The target is a DNA-binding response regulator from Bacteroidota: MRLRTIIVDDEPMARKGLAEDAGEIDFLEIVGVAENSFQALDLLTTLRPDLLLLDINMPRLSGLDLIKSLPNPPLVIIVTAWPEYALEGYELDVMDYLIKPVDLPRLLRACCKAREFYLLQRQASAHPMSSAAIEKTDGYFFVKSGGKYEKLLFRDLFFVEAADNYVMIHVAGKKILVYHTLKYMMTLLPSSHFMKVHKSFIISLDKVTAVEGQTLIVGGTVIPVSRHLKDAVRERVLGMNF

The starting design is a 74-residue minibinder: PSLTAEFLGDPEGRRLYDPTVTLDSGKKFPVLAFPKSFIERMLDIAEQLSPEDAEQFLQAGRDFLKENPDFLRQ

Backbone model:
Amino acid sequence: MRLRTIIVDDEPMARKGLAEDAGEIDFLEIVGVAENSFQALDLLTTLRPDLLLLDINMPRLSGLDLIKSLPNPPLVIIVTAWPEYALEGYELDVMDYLIKPVDLPRLLRACCKAREFYLLQRQASAHPMSSAAIEKTDGYFFVKSGGKYEKLLFRDLFFVEAADNYVMIHVAGKKILVYHTLKYMMTLLPSSHFMKVHKSFIISLDKVTAVEGQTLIVGGTVIPVSRHLKDAVRERVLGMNF
Amino acid sequence: PSLTAEFLGDPEGRRLYDPTVTLDSGKKFPVLAFPKSFIERMLDIAEQLSPEDAEQFLQAGRDFLKENPDFLRQ
């Protein structure tokens, strides 16, 4: 019920102040603090937190490099004195960016966003997808779901649908809500087996059971195909050379 | 045709839903959406459907909004 939280900041007074402020937030549990990215990486692997309060301005390995090195990071809130570095990290899927000095009301708002997303992921996973059409596709990836990394097999994935920065991943046995863009999902899913077919949909080619006009049937669900992608999708799905 | 809408939560004060449209044929369409973008989302999907399916799909949306008059104001 509490978000298990790690704080990473290389400056002792900033680290202490942030920990004190985070301690005032009743739904956070501070399970660790780190003074550099290498300590943070160690804690991330051993403690598996739900939330990371991360200063990107650190020597040797920046907070941005730390986030980029993780396949499935926890929920992340960036805290930095350097607004220009926040702009460099804009494309990262973080919950919020905070500019130092951080006051408690601003920190609380960011943490509330993280908590709401965490709860959303738990609700979404309660409505499982049918497993009747599982195909053999090697490999897997991890997503952050419900305060933990969840391993998802490519062969279980049917399709992904998106609304803004939220995607619903439809797999055999469940649906998983993740704070990601469809564009980011395209970087995780191998193009040999997955294809974006609409501005809001990626499908598993192995899970298509029918093609009907401008639509595909994927695991019993109808998925629209953008008009300009029609020929490319039919070629990939049907294996037709024309 | 029918539309059932599961409420997923209220991220950033924006209510997120996972509606599913089911046509008389049994065809099902997922429509993950916030209320503010719901109509646009429905129209984007309908554009790719046959005239017959699009009519039922959009009728399900219209019926849902009639039964839930405050939905778009969320």
């Amino acid at each position: 019920m509490r978000l298990r939280t790690i704080i990473v900041d290389d400056e002792p007074m900033a680290r202490k102040g942030l920990a004190e402020d985070a301690g005032e937030i009743d739904f956070l549990e501070i399970v660790g603090v780190a003074e550099n990215s290498f300590q943070a990486l160690d804690l991330l692997t051993t403690l598996r937190p739900d939330l990371l309060l991360l200063d990107i301005n650190m020597p040797r390995l920046s907070g941005l490099d730390l986030i980029k090195s993780l396949p499935n990071p926890p929920l992340v809130i960036i805290v930095t004195a350097w607004p220009e570095y926040a702009l460099e990290g804009y494309e990262l899927d973080v919950m919020d960016y905070l500019i130092k000095p951080v006051d408690l009301p601003r920190l609380l708002r960011a943490c509330c966003k993280a908590r709401e997303f965490y709860l959303l992921q738990r609700q979404a996973s309660a409505h499982p997808m049918s497993s009747a059409a599982i195909e053999k596709t090697d490999g897997y990836f991890f997503v952050k779901s419900g305060g933990k990394y969840e391993k998802l097999l490519f062969r279980d994935l049917f399709f992904v649908e998106a609304a803004d920065n939220y995607v619903m991943i439809h797999v055999a046995g469940k649906k998983i809500l993740v704070y990601h863009t469809l564009k980011y999902m395209m970087t995780l899913l191998p193009s040999s087996h997955f294809m974006k077919v609409h501005k809001s949909f990626i499908i598993s080619l192995d899970k298509v059971t029918a093609v009907e006009g401008q639509t595909l049937i994927v695991g019993g669900t109808v998925i629209p195909v953008s008009r300009h992608l029609k020929d490319a999708v039919r070629e990939r799905v049907l294996g037709m050379n024309f | 045709p029918s539309l059932t809408a599961e409420f997923l939560g209220d991220p950033e004060g924006r209510r997120l839903y996972d509606p599913t449209v089911t046509l008389d044929s049994g065809k099902k369409f997922p429509v993950l959406a916030f209320p503010k973008s719901f109509i646009e989302r429905m129209l984007d999907i309908a554009e790719q459907l046959s005239p017959e399916d699009a009519e039922q799909f959009l009728q399900a949306g219209r019926d849902f909004l009639k039964e839930n008059p405050d939905f778009l104001r969320q």

The site lies mostly on target strands and their adjoining loops. It offers nonpolar and aromatic side chains, including F159, Y166, M168, L177, F201, V222 and P224, among charged ones such as E161, D164, K175, K199, E212 and R227. All structures and binding outcomes here are computed, not measured. Each trial mutates the baseline, the best design so far.

## Trial 1

Binder L32 lies against target E161, A162, A163 and M168, while binder Q48 meets target Q214, P224 and V225. Does predicted binding rise after L to P at position 32 and Q to K at position 48?

Result: No, it falls sharply. No reliable pose emerges. Proline may disturb the backbone hydrogen bond from position 32 to target E161, though either mutation could be responsible.

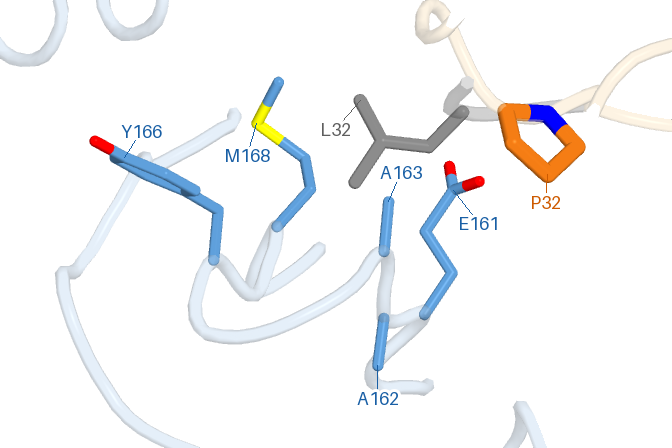
L to P at position 32, overlaid on the baseline pose near target E161 and M168, with the old side chain gray, the new one orange and target residues blue. These views use one predicted model apiece and draw its polar contacts as dashes; the discussion ignores those that don't recur across predictions.

## Trial 2

Binder F29 rests on target V222, and binder P30 on target F159, E161, F201 and T221. If we make F to S at position 29 and P to N at position 30, do we lose affinity?

Result: Yes, predicted affinity falls steeply. The binder cannot be placed with confidence, plausibly because small polar side chains cover this largely nonpolar patch poorly.

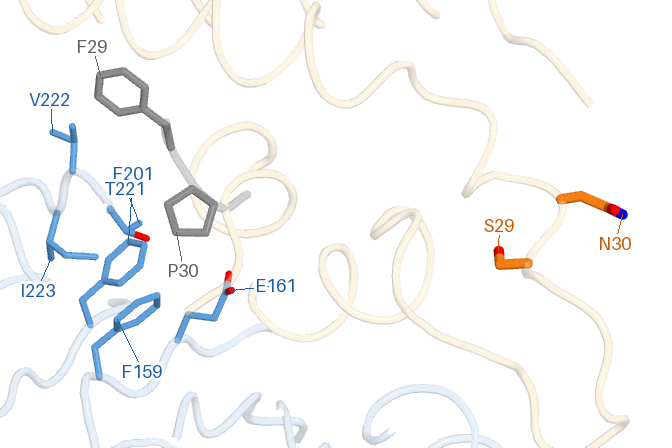
F to S at position 29 and P to N at position 30, overlaid on the baseline pose near target F159, F201 and V222.

## Trial 3

Binder D10 and V31 only graze target E116 and E161, respectively. Is the interaction likely to be reinforced by D to N at position 10 and V to A at position 31?

Result: No, it is predicted to be badly undermined. The pose becomes uncertain, which such marginal contacts do not explain.

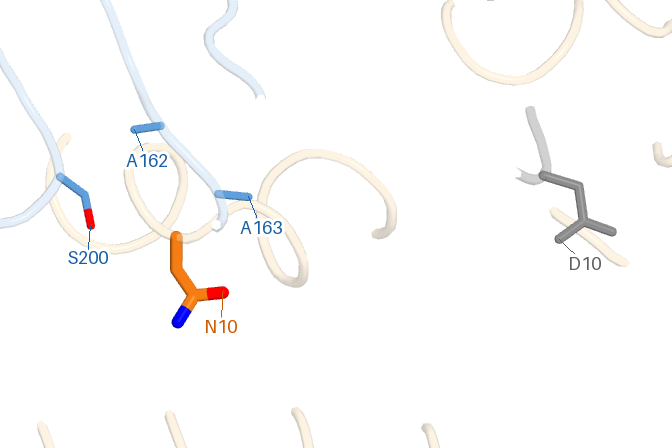
D to N at position 10, overlaid on the baseline pose, with target A162, A163 and S200.

## Trial 4

Binder D18 forms a salt bridge with target K175 near the like-charged target E161, which binder L32 also contacts. Do D to E at position 18 and L to I at position 32 improve or worsen binding?

Result: They greatly worsen predicted binding. No dependable pose remains. A longer acid or a side chain branching nearer the backbone may fit poorly around E161.

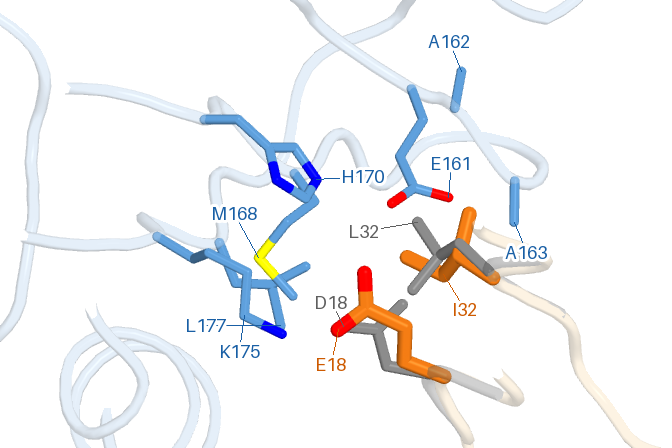
D to E at position 18 and L to I at position 32, overlaid on the baseline pose near target E161, M168 and K175.

## Trial 5

Binder P11 touches target L120 and Y166, and binder Q48 hydrogen-bonds to target Q214. Does binding rise after P to F at position 11 and Q to F at position 48?

Result: No, predicted binding stays about flat, and the baseline stands. In a shifted pose, F11 meets target Y166 and L177, while F48 spreads over target H198, Q214 and P224 through R227. Added packing may merely offset the lost hydrogen bond.

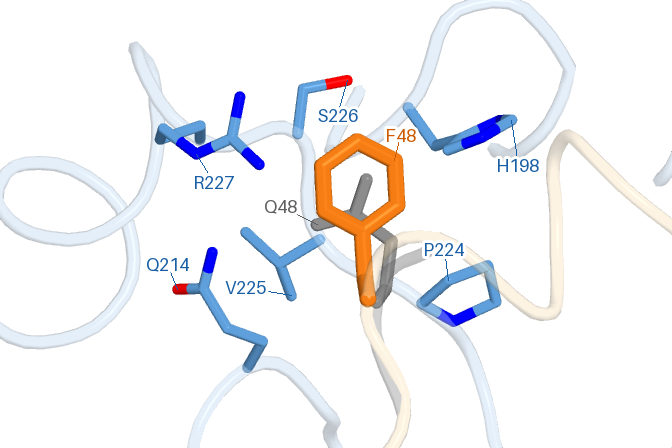
Q to F at position 48 near target H198, Q214 and R227, with the baseline overlaid on the new pose.

## Trial 6

Binder F7 brushes target Q123, while binder R41 hydrogen-bonds to target S200 and the A162 backbone. If we make F to W at position 7 and R to F at position 41, do we lose affinity?

Result: Yes, modelled affinity drops heavily. There is no trustworthy pose. One possible cause is that phenylalanine cannot supply arginine's hydrogen bonds.

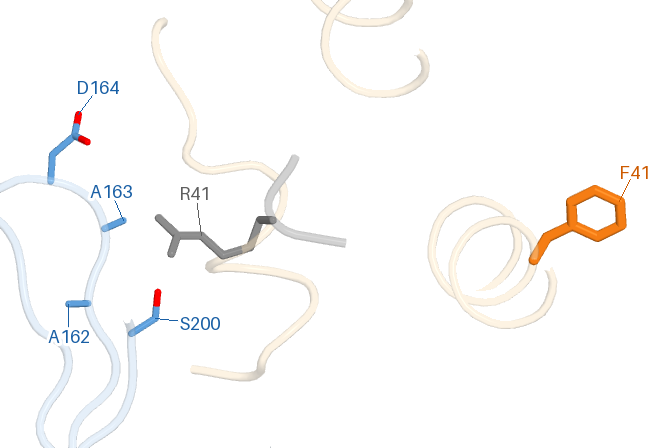
R to F at position 41, overlaid on the baseline pose near target A162 and S200.

## Trial 7

Binder E12 skims target K113 and Y166, and binder L32 nestles between target E161 and M168. Is the interaction likely to be reinforced by E to K at position 12 and L to W at position 32?

Result: No, it is predicted to be severely undermined. Placement becomes uncertain. Tryptophan may be too bulky, although the charge reversal could also contribute.

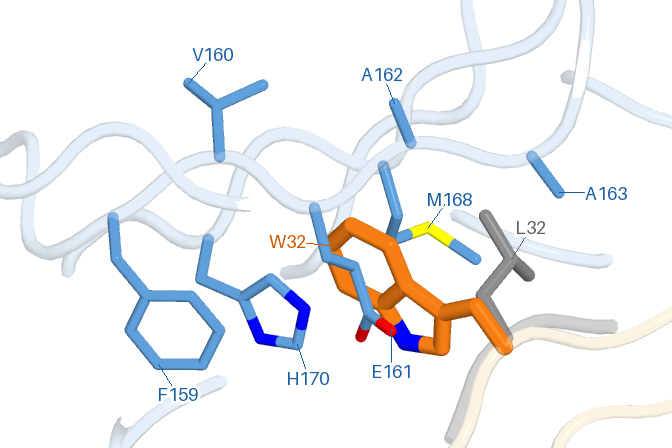
L to W at position 32, overlaid on the baseline pose near target E161, M168 and H170.

## Trial 8

Binder L8 leans on target M168, and binder I45, in the first helix, on target P224. Do L to I at position 8 and I to A at position 45 improve or worsen binding?

Result: They worsen computed binding by a wide margin. No convincing pose is found, perhaps because one hydrophobic contact is reshaped while another is trimmed.

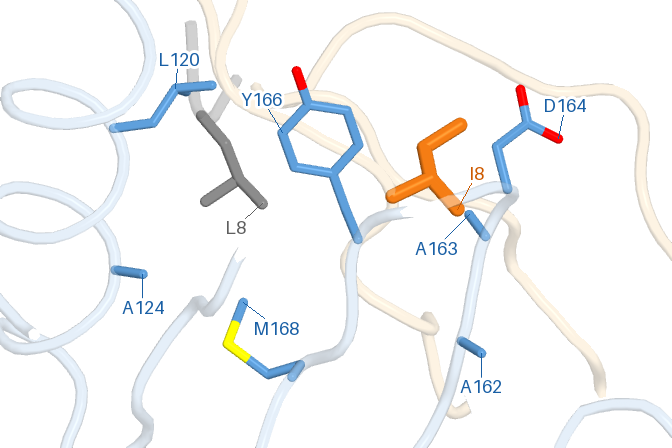
L to I at position 8, overlaid on the baseline pose near target Y166 and M168.

## Trial 9

Binder P11, in the first strand, touches target L120 and Y166. Binder D63, in the second helix, has no consistent target contact. Does binding rise after P to M at position 11 and D to N at position 63?

Result: Yes, predicted binding rises, and both mutations enter the baseline. M11 contacts Y166, and N63 still has no regular partner. Flexible methionine may suit the aromatic ring, but the contacts do not reveal which mutation helps.

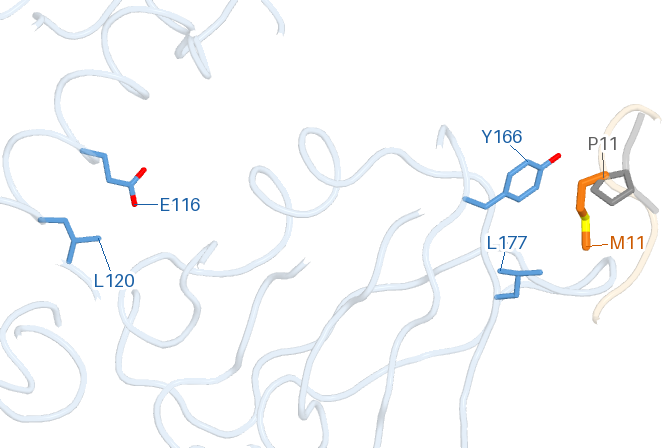
P to M at position 11, with target L120, Y166 and L177.

## Trial 10

Binder R41 hydrogen-bonds to target A162 and S200, and binder Q48 to target Q214. If we make R to K at position 41 and Q to F at position 48, do we lose affinity?

Result: No, predicted affinity is roughly kept, and the baseline is unchanged. K41 keeps the A162 bond and trades S200 for a salt bridge with target E161. F48 covers target H198 and P224 through S226 but loses Q214. These exchanges may cancel out.

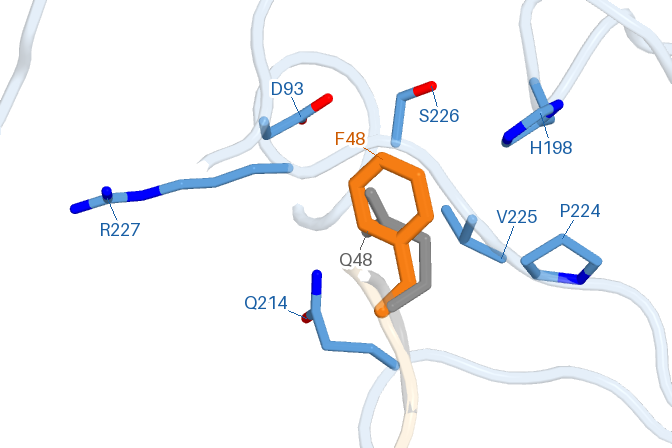
Q to F at position 48 near target H198, P224 and S226, with the baseline overlaid on the new pose.

## Trial 11

Binder E47 forms a salt bridge with target R227, and binder L49 lightly contacts target T215. Is the interaction likely to be reinforced by E to I at position 47 and L to R at position 49?

Result: No, it is predicted to be strongly undermined. The pose moves, I47 makes no lasting contact, and R49 only grazes target T215 and V222. Binder Q48 also stops packing against target P224 and V225, which probably compounds the lost salt bridge.

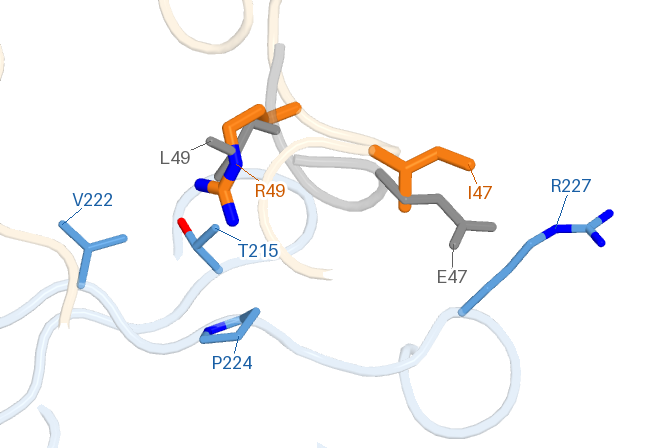
E to I at position 47 and L to R at position 49, with target T215, V222 and R227.

## Trial 12

Binder D18 touches target M168 and pairs with target K175 beside E161. Binder E67 has no regular target partner. Do D to E at position 18 and E to D at position 67 improve or worsen binding?

Result: They worsen predicted binding. E18 keeps the salt bridge and packs against K175, but loses M168 and remains near E161. As in trial 4, the longer acid may fit less well, though neither trial isolates it.

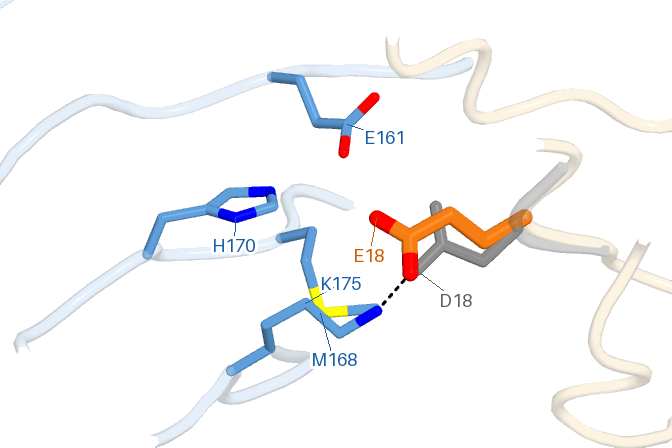
D to E at position 18 near target E161, M168 and K175, with the baseline overlaid on the new pose.

## Trial 13

Binder M11 lies against target Y166, and binder V31 just reaches target E161. Does binding rise after M to R at position 11 and V to K at position 31?

Result: No, computed binding falls sharply. The complex cannot be modelled reliably. Charges may be costly at these previously nonpolar positions.

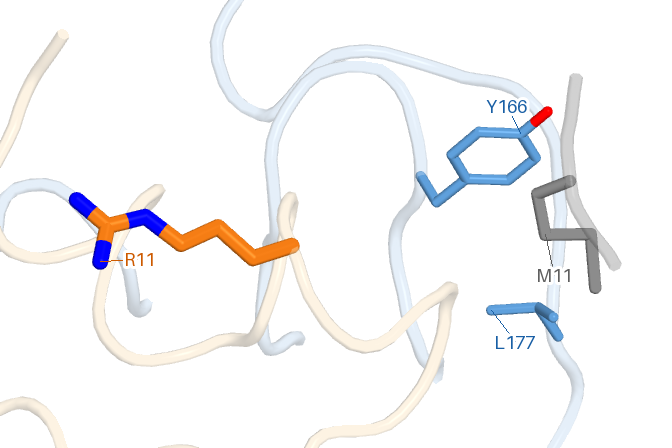
M to R at position 11, overlaid on the baseline pose near target Y166 and L177.

## Trial 14

Binder E12 brushes target Y166 and Y179. Binder K27 forms a salt bridge with target E212 and rests on target V222. If we make E to N at position 12 and K to P at position 27, do we lose affinity?

Result: Yes, expected affinity falls greatly. No clear pose results. Proline cannot form the salt bridge and may distort the strand that pairs with V222.

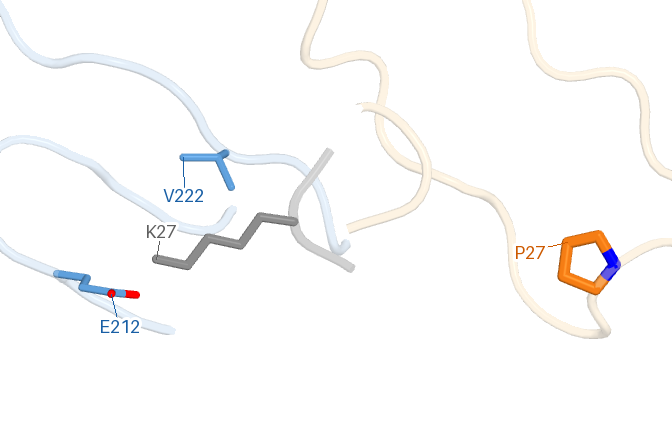
K to P at position 27, overlaid on the baseline pose near target E212 and V222.

## Trial 15

Binder R41 bonds to target A162 and S200, while binder Q48 meets target Q214, P224 and V225. Is the interaction likely to be reinforced by R to K at position 41 and Q to E at position 48?

Result: Yes, it is predicted to be reinforced, and both mutations are kept. K41 again engages target E161 and A162. E48 lies along target P224 through S226 and holds target R227 by a salt bridge and a hydrogen bond to its backbone. Binder D53 also no longer sits near the like-charged target E212. This variant differs from trial 10 only at position 48, so glutamate outperforms phenylalanine there, probably by pairing with R227.

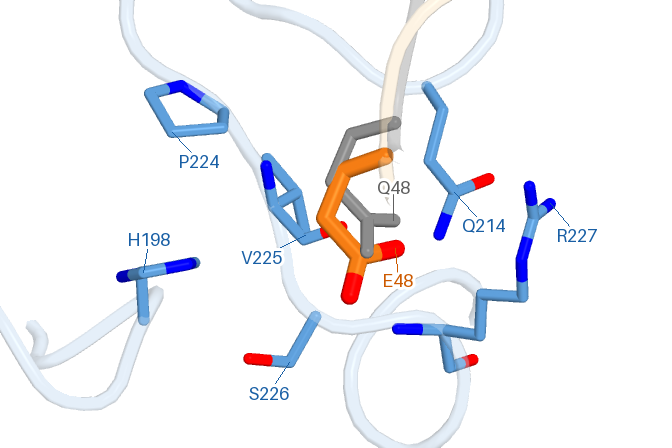
Q to E at position 48, with target P224, S226 and R227.

## The final design

The best design comes from trial 15 and is predicted to bind far better than the start. It carries P to M at position 11, R to K at position 41, Q to E at position 48 and D to N at position 63.

Its sequence is: PSLTAEFLGDMEGRRLYDPTVTLDSGKKFPVLAFPKSFIEKMLDIAEELSPEDAEQFLQAGRNFLKENPDFLRQ

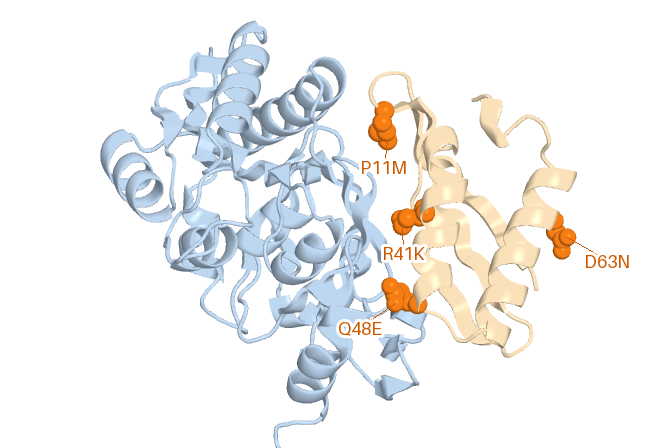
The final complex, with the target pale blue, the binder pale orange and side chains that differ from the start as orange spheres.

## What this target wants

The predictions favor a nonpolar center. Binder L8, M11, L16 and F34 cover the target surface around Y166, M168 and L177, while binder F29, P30 and I45 meet target V222, F159, F201 and P224. Leucine appears preferred at position 32, since variants carrying proline, isoleucine or tryptophan all fare far worse.

Around that center, the predictions favor complementary charges: binder R14, K27 and K41 facing target D164, E212 and E161, and binder D18, D44 and E48 facing target K175, K199 and R227. Position 41 accommodates arginine or lysine, both hydrogen-bond donors.

They disfavor proline beside the backbone pairing of binder K28 with target V222, smaller or polar replacements in the center, a longer acid at position 18, and nonpolar residues at 41 or 47. Because the mutations come in pairs, most of these single-position preferences remain inferences.